The target is a BrnT family toxin from bacteria.

Target sequence: MKIECNPAKDKINQKKHGISLAAAAGMDWSRATIIQDERYDYGEDRYWVVDYIDNGKRLYILACTMQGQIIRAISLRKANKREVKRYGKQD

Starting binder, the first baseline: NPLSPSDQALRSLLLIAFPYAIERAYREIARRRGLSRREKRREIFRRARDQLYRMVAYGPSRGRLRRILSDRELKRVVNEVVDELEREDRRRQ

Modelled complex:
Amino acid sequence: MKIECNPAKDKINQKKHGISLAAAAGMDWSRATIIQDERYDYGEDRYWVVDYIDNGKRLYILACTMQGQIIRAISLRKANKREVKRYGKQD
Amino acid sequence: NPLSPSDQALRSLLLIAFPYAIERAYREIARRRGLSRREKRREIFRRARDQLYRMVAYGPSRGRLRRILSDRELKRVVNEVVDELEREDRRRQ
Repeated sequence: MKIECNPAKDKINQKKHGISLAAAAGMDWSRATIIQDERYDYGEDRYWVVDYIDNGKRLYILACTMQGQIIRAISLRKANKREVKRYGKQD
Repeated sequence: NPLSPSDQALRSLLLIAFPYAIERAYREIARRRGLSRREKRREIFRRARDQLYRMVAYGPSRGRLRRILSDRELKRVVNEVVDELEREDRRRQ
């Protein structure tokens, strides 16, 4: 899996969310939900990938963009209660 | 014939996700009895494509998804990934 992250953004993500952006490399895409993020004009196509990591039970939200064939991770956080209810795949 | 930049970006993301859907389908189907190798690949393709389309919530139509990644292209990727999975399984025996 081809994921890159900016070291400065990774430090911000660790401070804000307690999670390294590098953890996104452990995502199990077979259970992913992919949502195009159209809330703003970012000047690039942005996506939310809602998924589990390392066979864990916690759902995460990855904000990302594509750079060629590489995912550029922007932020990674735990899904909130509403997001777990909507996108969870425990059944 | 060339995809828009937005379609190219979505295509790239789908191509990252699709092998995972294929492996899941492979693990469900590969050891079933009563199916030929060709029948198994057809069922793996059907399941993996359906999973890929379900992964993409809110937005792209099936028509847009088929322009971005045709069934012919999806079948080619299925065969490549299943070939690799079969090789891996043989090495473990």

The structures and the changes in binding described here are all computed, by a model that scores predicted interfaces; none of them is measured.

Take the variant S12→T / Y58→K, with one mutation on the binder's first helix and one in the loop after its second. Would you classify its effect on binding to the target as increased, decreased or unchanged? Decreased, and by a wide margin, in the model's prediction. In the baseline, the S12 side chain hydrogen-bonds to the backbone of the target's G68, while Y58 lies against the target's I35, R86 and Y87 and hydrogen-bonds to R86. With both mutations in, the model finds no dependable placement for the binder. Lysine probably suits position 58 badly because it sets a positive charge beside the target's R86, though S12→T may share the blame. The baseline stays as it was.

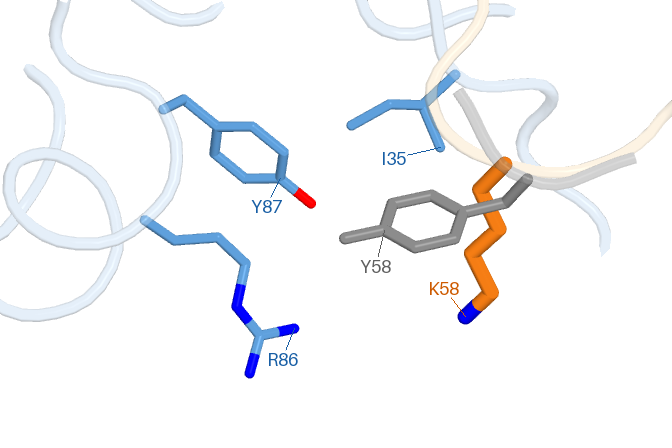
Y58→K beside the target's I35, R86 and Y87, with the old side chain in gray, the new one in orange and the target's residues in blue. Each close-up shows one of several predicted models, with close polar atoms joined by dashes; some don't hold up in repeat predictions, and the text doesn't count them.

Does M55→N / S61→I, at the end of the second helix and on the third, make the binder stick better to the target? Yes, the model predicts better binding. M55 rests on the target's S30, and its backbone pairs with that of I34. N55 keeps the backbone pairing, and its side chain hydrogen-bonds to the backbone of S30 and touches R31 and A32. S61 has no lasting contact, whereas I61 covers the target's I34, I35 and Q36. Nearby, the binder's R24 forms a salt bridge with the target's D28, while L13 and A17 let go of W29. A plausible reason is that asparagine can hydrogen-bond through its side chain where methionine cannot, but the two mutations are not separated. Both join the baseline.

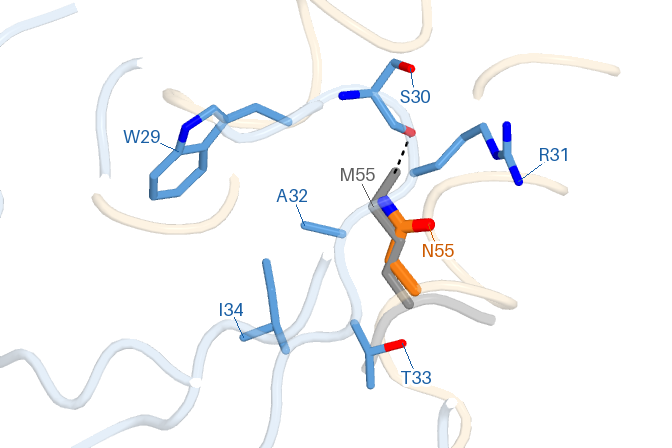
M55→N near the target's S30, R31, A32 and I34.

What is your best estimate for A9→I / I16→E, both on the first helix: does it strengthen, weaken or preserve binding? It weakens it severely, by the model's estimate. A9 only grazes the target's D45, Y47 and M66, and I16 sits against M1 and I71. The variant yields no trustworthy interface. Glutamate likely fails at 16 because it brings a charge to a greasy contact, although A9→I is untested alone. The baseline is unchanged.

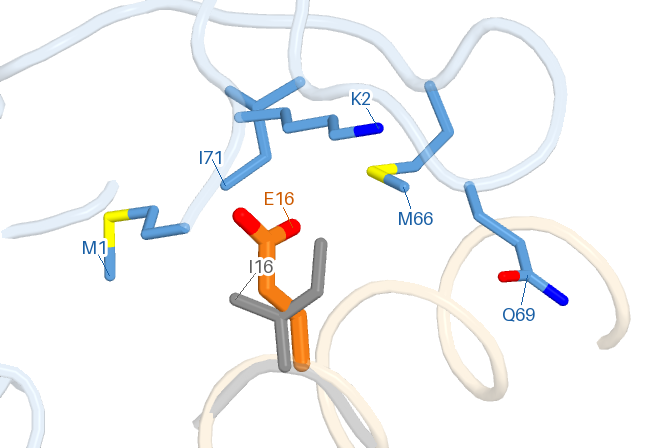
I16→E, laid onto the baseline's placement, near the target's M1, M66 and I71.

How would you classify S6→Y / Q51→W, which puts a large aromatic on each of the first two helices: increased, decreased or unchanged binding? Decreased, with a large predicted loss. S6 hydrogen-bonds to the target's D45, and Q51 lies against the target's R31. Neither contact can be traced in the variant, whose position on the target is unresolved. Both new side chains are far bulkier than the old, so crowding is a reasonable guess. The baseline holds.

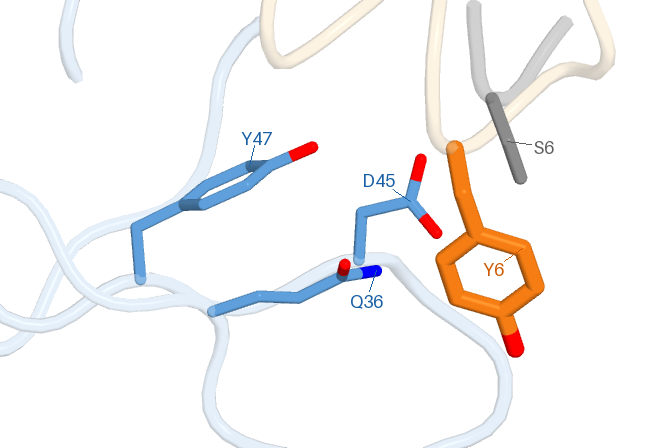
S6→Y near the target's Q36, D45 and Y47.

Does A9→R / Y20→A / Q51→R help the binder hold the target? No, the model expects weaker binding, a plain loss rather than a collapse. R9 forms a salt bridge with the target's D45 and rests on M66. A20 keeps Y20's contacts with W29 and S30 but gives up M1. R51 leaves the target's R31 for S30, and the binder's R24 loses its salt bridge with D28. Opposite charges explain the new link to D45, but the contacts don't show which mutation costs the variant its binding. None is kept.

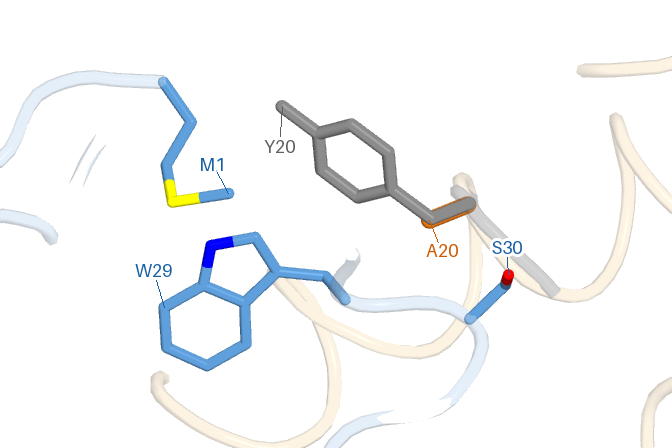
Y20→A near the target's M1, W29 and S30.

Could A21→D / V56→I, on the first helix and at the end of the second, strengthen, weaken or preserve binding? It weakens it greatly, by this computed estimate. Both original residues touch the target only lightly, A21 at S30 and V56 at I34. The variant has no reliable modelled interface. Aspartate may be the problem, since it puts a charge where a small nonpolar side chain sat, but V56→I could contribute. The baseline stands.

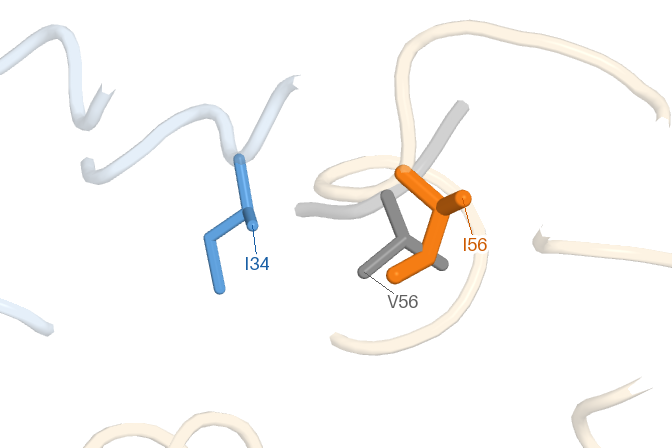
V56→I beside the target's I34.

Classify A9→R / P19→I / F45→Y: is binding increased, decreased or unchanged? Increased, the model predicts. R9 pairs with the target's D45 and covers part of M66, where A9 made only slight contact. Positions 19 and 45 have no lasting contact with the target before or after. The N55 side chain also picks up hydrogen bonds to the backbone of the target's R31 and A32. The attraction between arginine and aspartate is the likeliest source of the gain, though the other two mutations could help indirectly. All three enter the baseline.

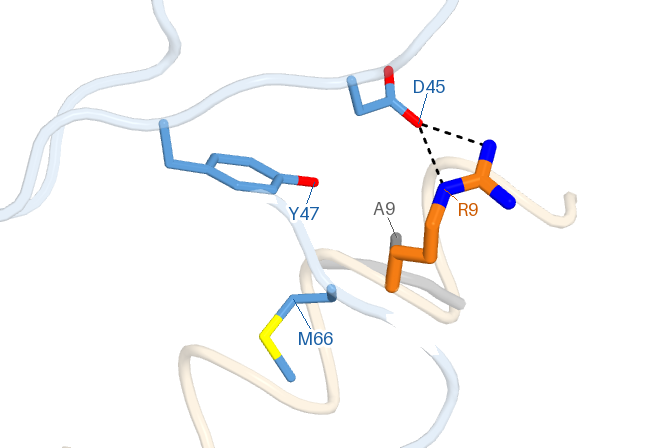
A9→R near the target's D45, Y47 and M66.

Does L10→A / A17→K / Y20→I, all along the first helix, improve the binder's grip? No, predicted binding becomes much worse. L10 lies on the target's Y47 and hydrogen-bonds to it through its own backbone; A17 brushes W29, S30 and I34; Y20 covers M1, W29 and S30. The model can't place the variant with confidence. Lysine at 17 plausibly hurts by bringing a long, charged side chain to a spot held by a small one, but nothing here isolates it. The baseline doesn't move.

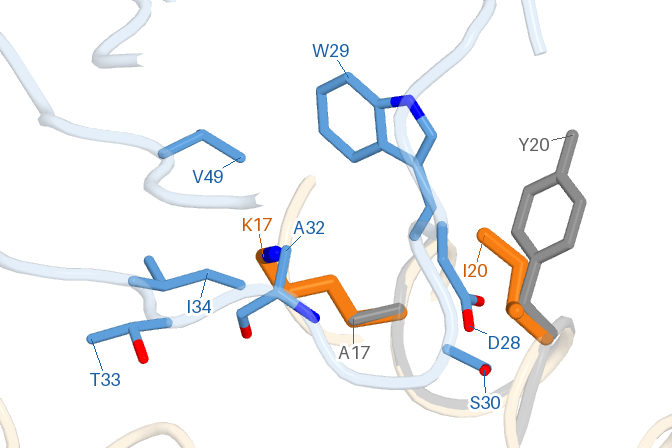
Y20→I and A17→K, laid onto the baseline's placement, near the target's W29, S30 and I34.

What would you estimate for Q51→R / Y58→H: stronger, weaker or preserved binding? Much weaker, by the model's estimate. The interface is still modelled here, so the contacts can be compared. H58 keeps Y58's packing against the target's T33 and Y87 but loses the side chain's hydrogen bond to the backbone of R86. R51 has only faint contact with S30 and R31. The missing hydrogen bond probably matters, though it may not account for so large a drop. Both mutations are dropped.

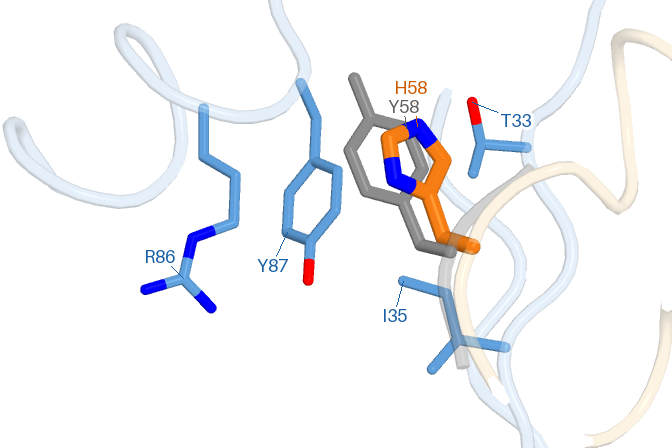
Y58→H near the target's T33, R86 and Y87.

Would L10→W / L13→W / N55→D leave binding increased, decreased or unchanged? Decreased, by a large predicted margin. L13 is buried among the target's I34, Y47, M66 and I71, next to L10 on Y47. The N55 side chain hydrogen-bonds to the backbone of S30, R31 and A32. The variant's interface can't be modelled reliably. Tryptophan is much larger than leucine and may not fit, but N55→D changes at the same time. The baseline remains.

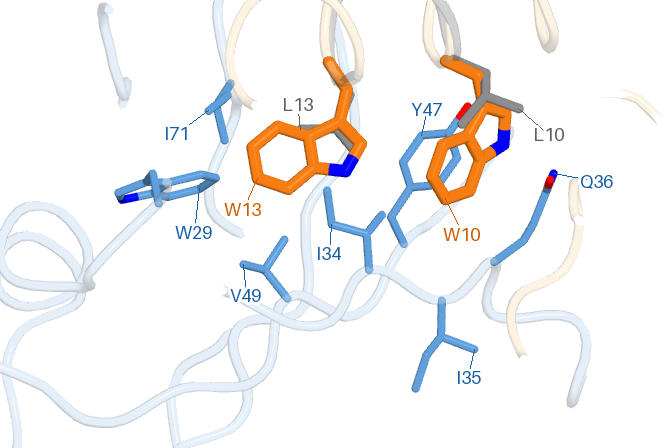
L13→W and L10→W, laid onto the baseline's placement, near the target's W29, I34, Y47 and I71.

Does Y20→A / R66→P, on the first and third helices, make for a better binder? Yes, predicted binding improves. A20 still touches the target's W29 and S30 but no longer reaches M1. Position 66 has no lasting contact with either residue. N55 regains its packing on R31 while losing its hydrogen bonds to the backbone of R31 and A32. These contacts don't explain the improvement; they show only that tyrosine's bulk isn't required at 20. Both mutations are carried forward.

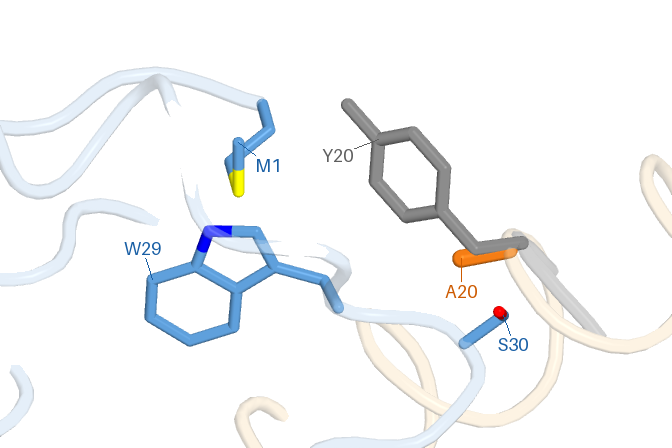
Y20→A near the target's M1, W29 and S30.

Does E28→D / Y58→F / I61→F strengthen, weaken or preserve binding? It weakens it, by the model's estimate, and plainly. F58 still packs against the target's T33 and Y87 but loses the hydrogen bond to the backbone of R86. F61 keeps I61's contacts with I34, I35 and Q36 and adds Y47. Residue 28 doesn't touch the target either way. Phenylalanine lacks tyrosine's hydroxyl, a likely part of the cost, though the mutations come together. The baseline is kept.

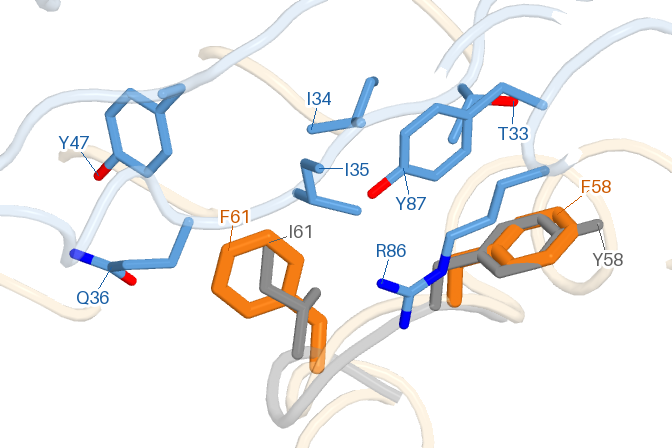
Y58→F and I61→F near the target's T33, I34, Y47, R86 and Y87.

How would you classify A21→I / Q51→R? Unchanged, or close to it, in the prediction. I21 rests on the target's S30 just as A21 does. R51 gives up R31 for a faint touch on S30, and R24 loses its salt bridge with D28. Meanwhile L13 gains W29, and N55 gains a hydrogen bond to the backbone of A32. Gains and losses may simply offset each other. The baseline stays.

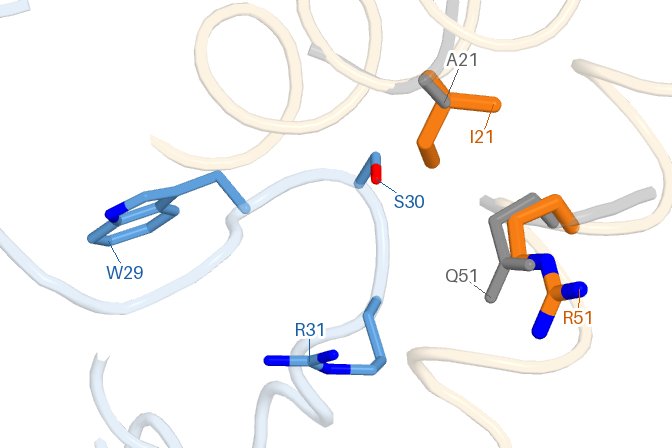
A21→I and Q51→R near the target's W29, S30 and R31.

Does E23→A / V56→T make the binder stick better? No, predicted binding stays roughly where it was. E23 has no lasting contact with the target, and neither does A23. T56 grazes the target's I34 much as V56 does. With so little change in contact, a flat result is unsurprising. The baseline is retained.

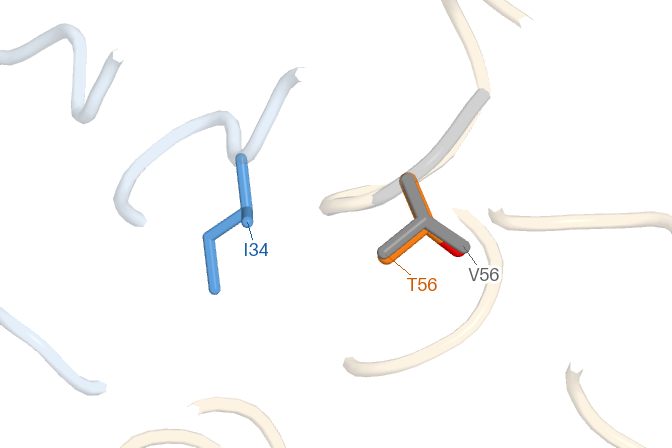
V56→T beside the target's I34.

What about A48→S / G63→R, on the second and third helices: stronger, weaker or preserved? Preserved, by the model's estimate. Neither position contacts the target before or after, which fits the lack of effect. Neither mutation is adopted.

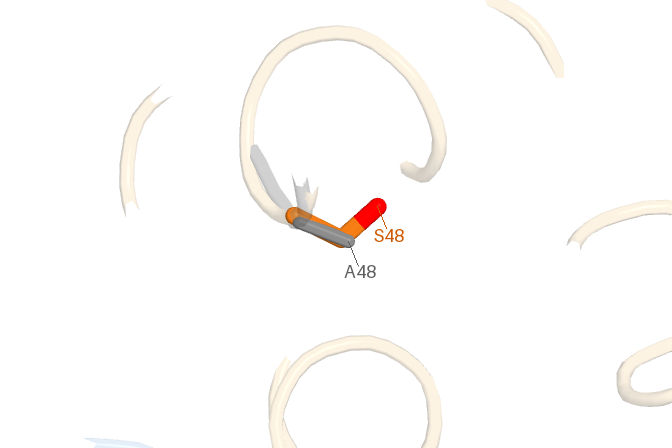
A48→S, with no target residue close enough to be drawn.

Is binding increased, decreased or unchanged by L13→Q / E28→A? Decreased, and heavily, the model predicts. L13 sits among the target's I34, Y47, M66 and I71, while E28 touches nothing on the target. The variant has no dependable interface. A polar glutamine in a greasy pocket is the likelier cause, though E28→A isn't ruled out. The baseline is untouched.

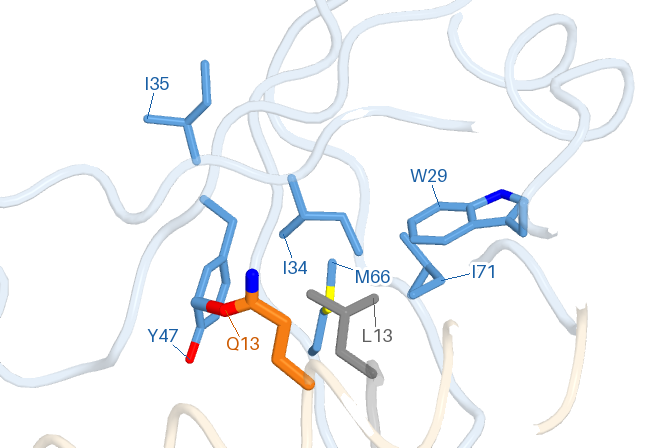
L13→Q near the target's I34, Y47, M66 and I71.

Does S6→N / L13→V / N55→S improve the hold on the target? No, it makes predicted binding far worse. N6 lies against the target's D45 without S6's hydrogen bond, and R9 loses its salt bridge to the same residue. V13 gains W29 but loses I71. S55 keeps only the backbone pairing with I34, without N55's side-chain contacts to S30, R31 and A32. Smaller side chains at 13 and 55 may simply reach less, but the shares can't be divided. The baseline stands.

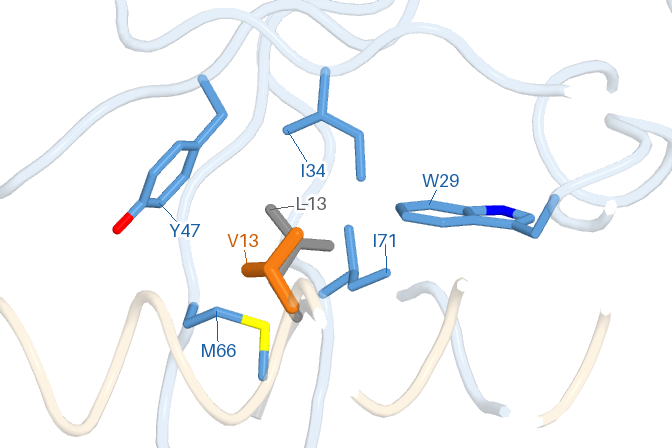
L13→V near the target's W29, I34, Y47, M66 and I71.

The best design overall is therefore the baseline that carries M55→N, S61→I, A9→R, P19→I, F45→Y, Y20→A and R66→P, with predicted binding far better than the starting binder's: NPLSPSDQRLRSLLLIAFIAAIERAYREIARRRGLSRREKRREIYRRARDQLYRNVAYGPIRGRLPRILSDRELKRVVNEVVDELEREDRRRQ

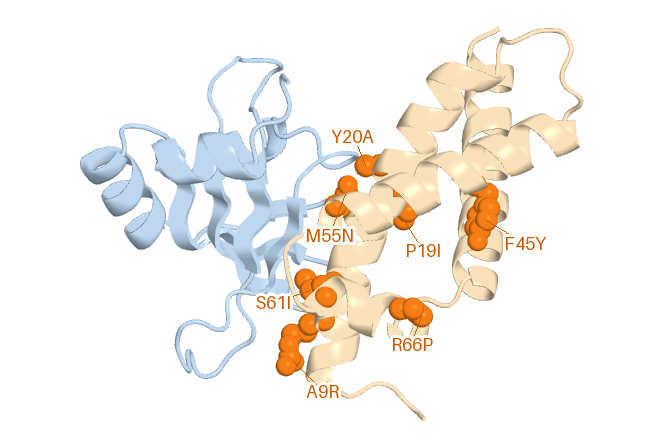
The whole final complex, with the target in pale blue, the binder in pale orange and the side chains that differ from the start as orange spheres.

What does this target want from a binder? The predictions favor a greasy ridge on the first helix: L10, L13 and I16 against the target's M1, Y47, M66 and I71. Every variant that alters one of these does much worse, though always with other mutations present. Beside the ridge, they favor a small hydrogen-bonding S6 and a positive R9, both facing the target's D45, with R24 near D28. Position 17 is best left small. Position 20 accepts alanine, and 21 tolerates isoleucine, while aspartate there appears only in a failed variant.

Around the target's S30 to I34, asparagine at 55 is favored; aspartate and serine both appear in much weaker variants. Position 58 calls for tyrosine, with its ring against T33 and Y87 and its hydrogen bond to the backbone of R86, since lysine, histidine and phenylalanine all accompany losses. Isoleucine suits 61. Arginine at 51 never accompanies a gain, but its cost is unclear. Avoid charge or polarity in the greasy ridge, and oversized side chains where the fit is close. Positions that don't touch the target, such as 23, 48 and 63, offer little to gain or lose in these predictions.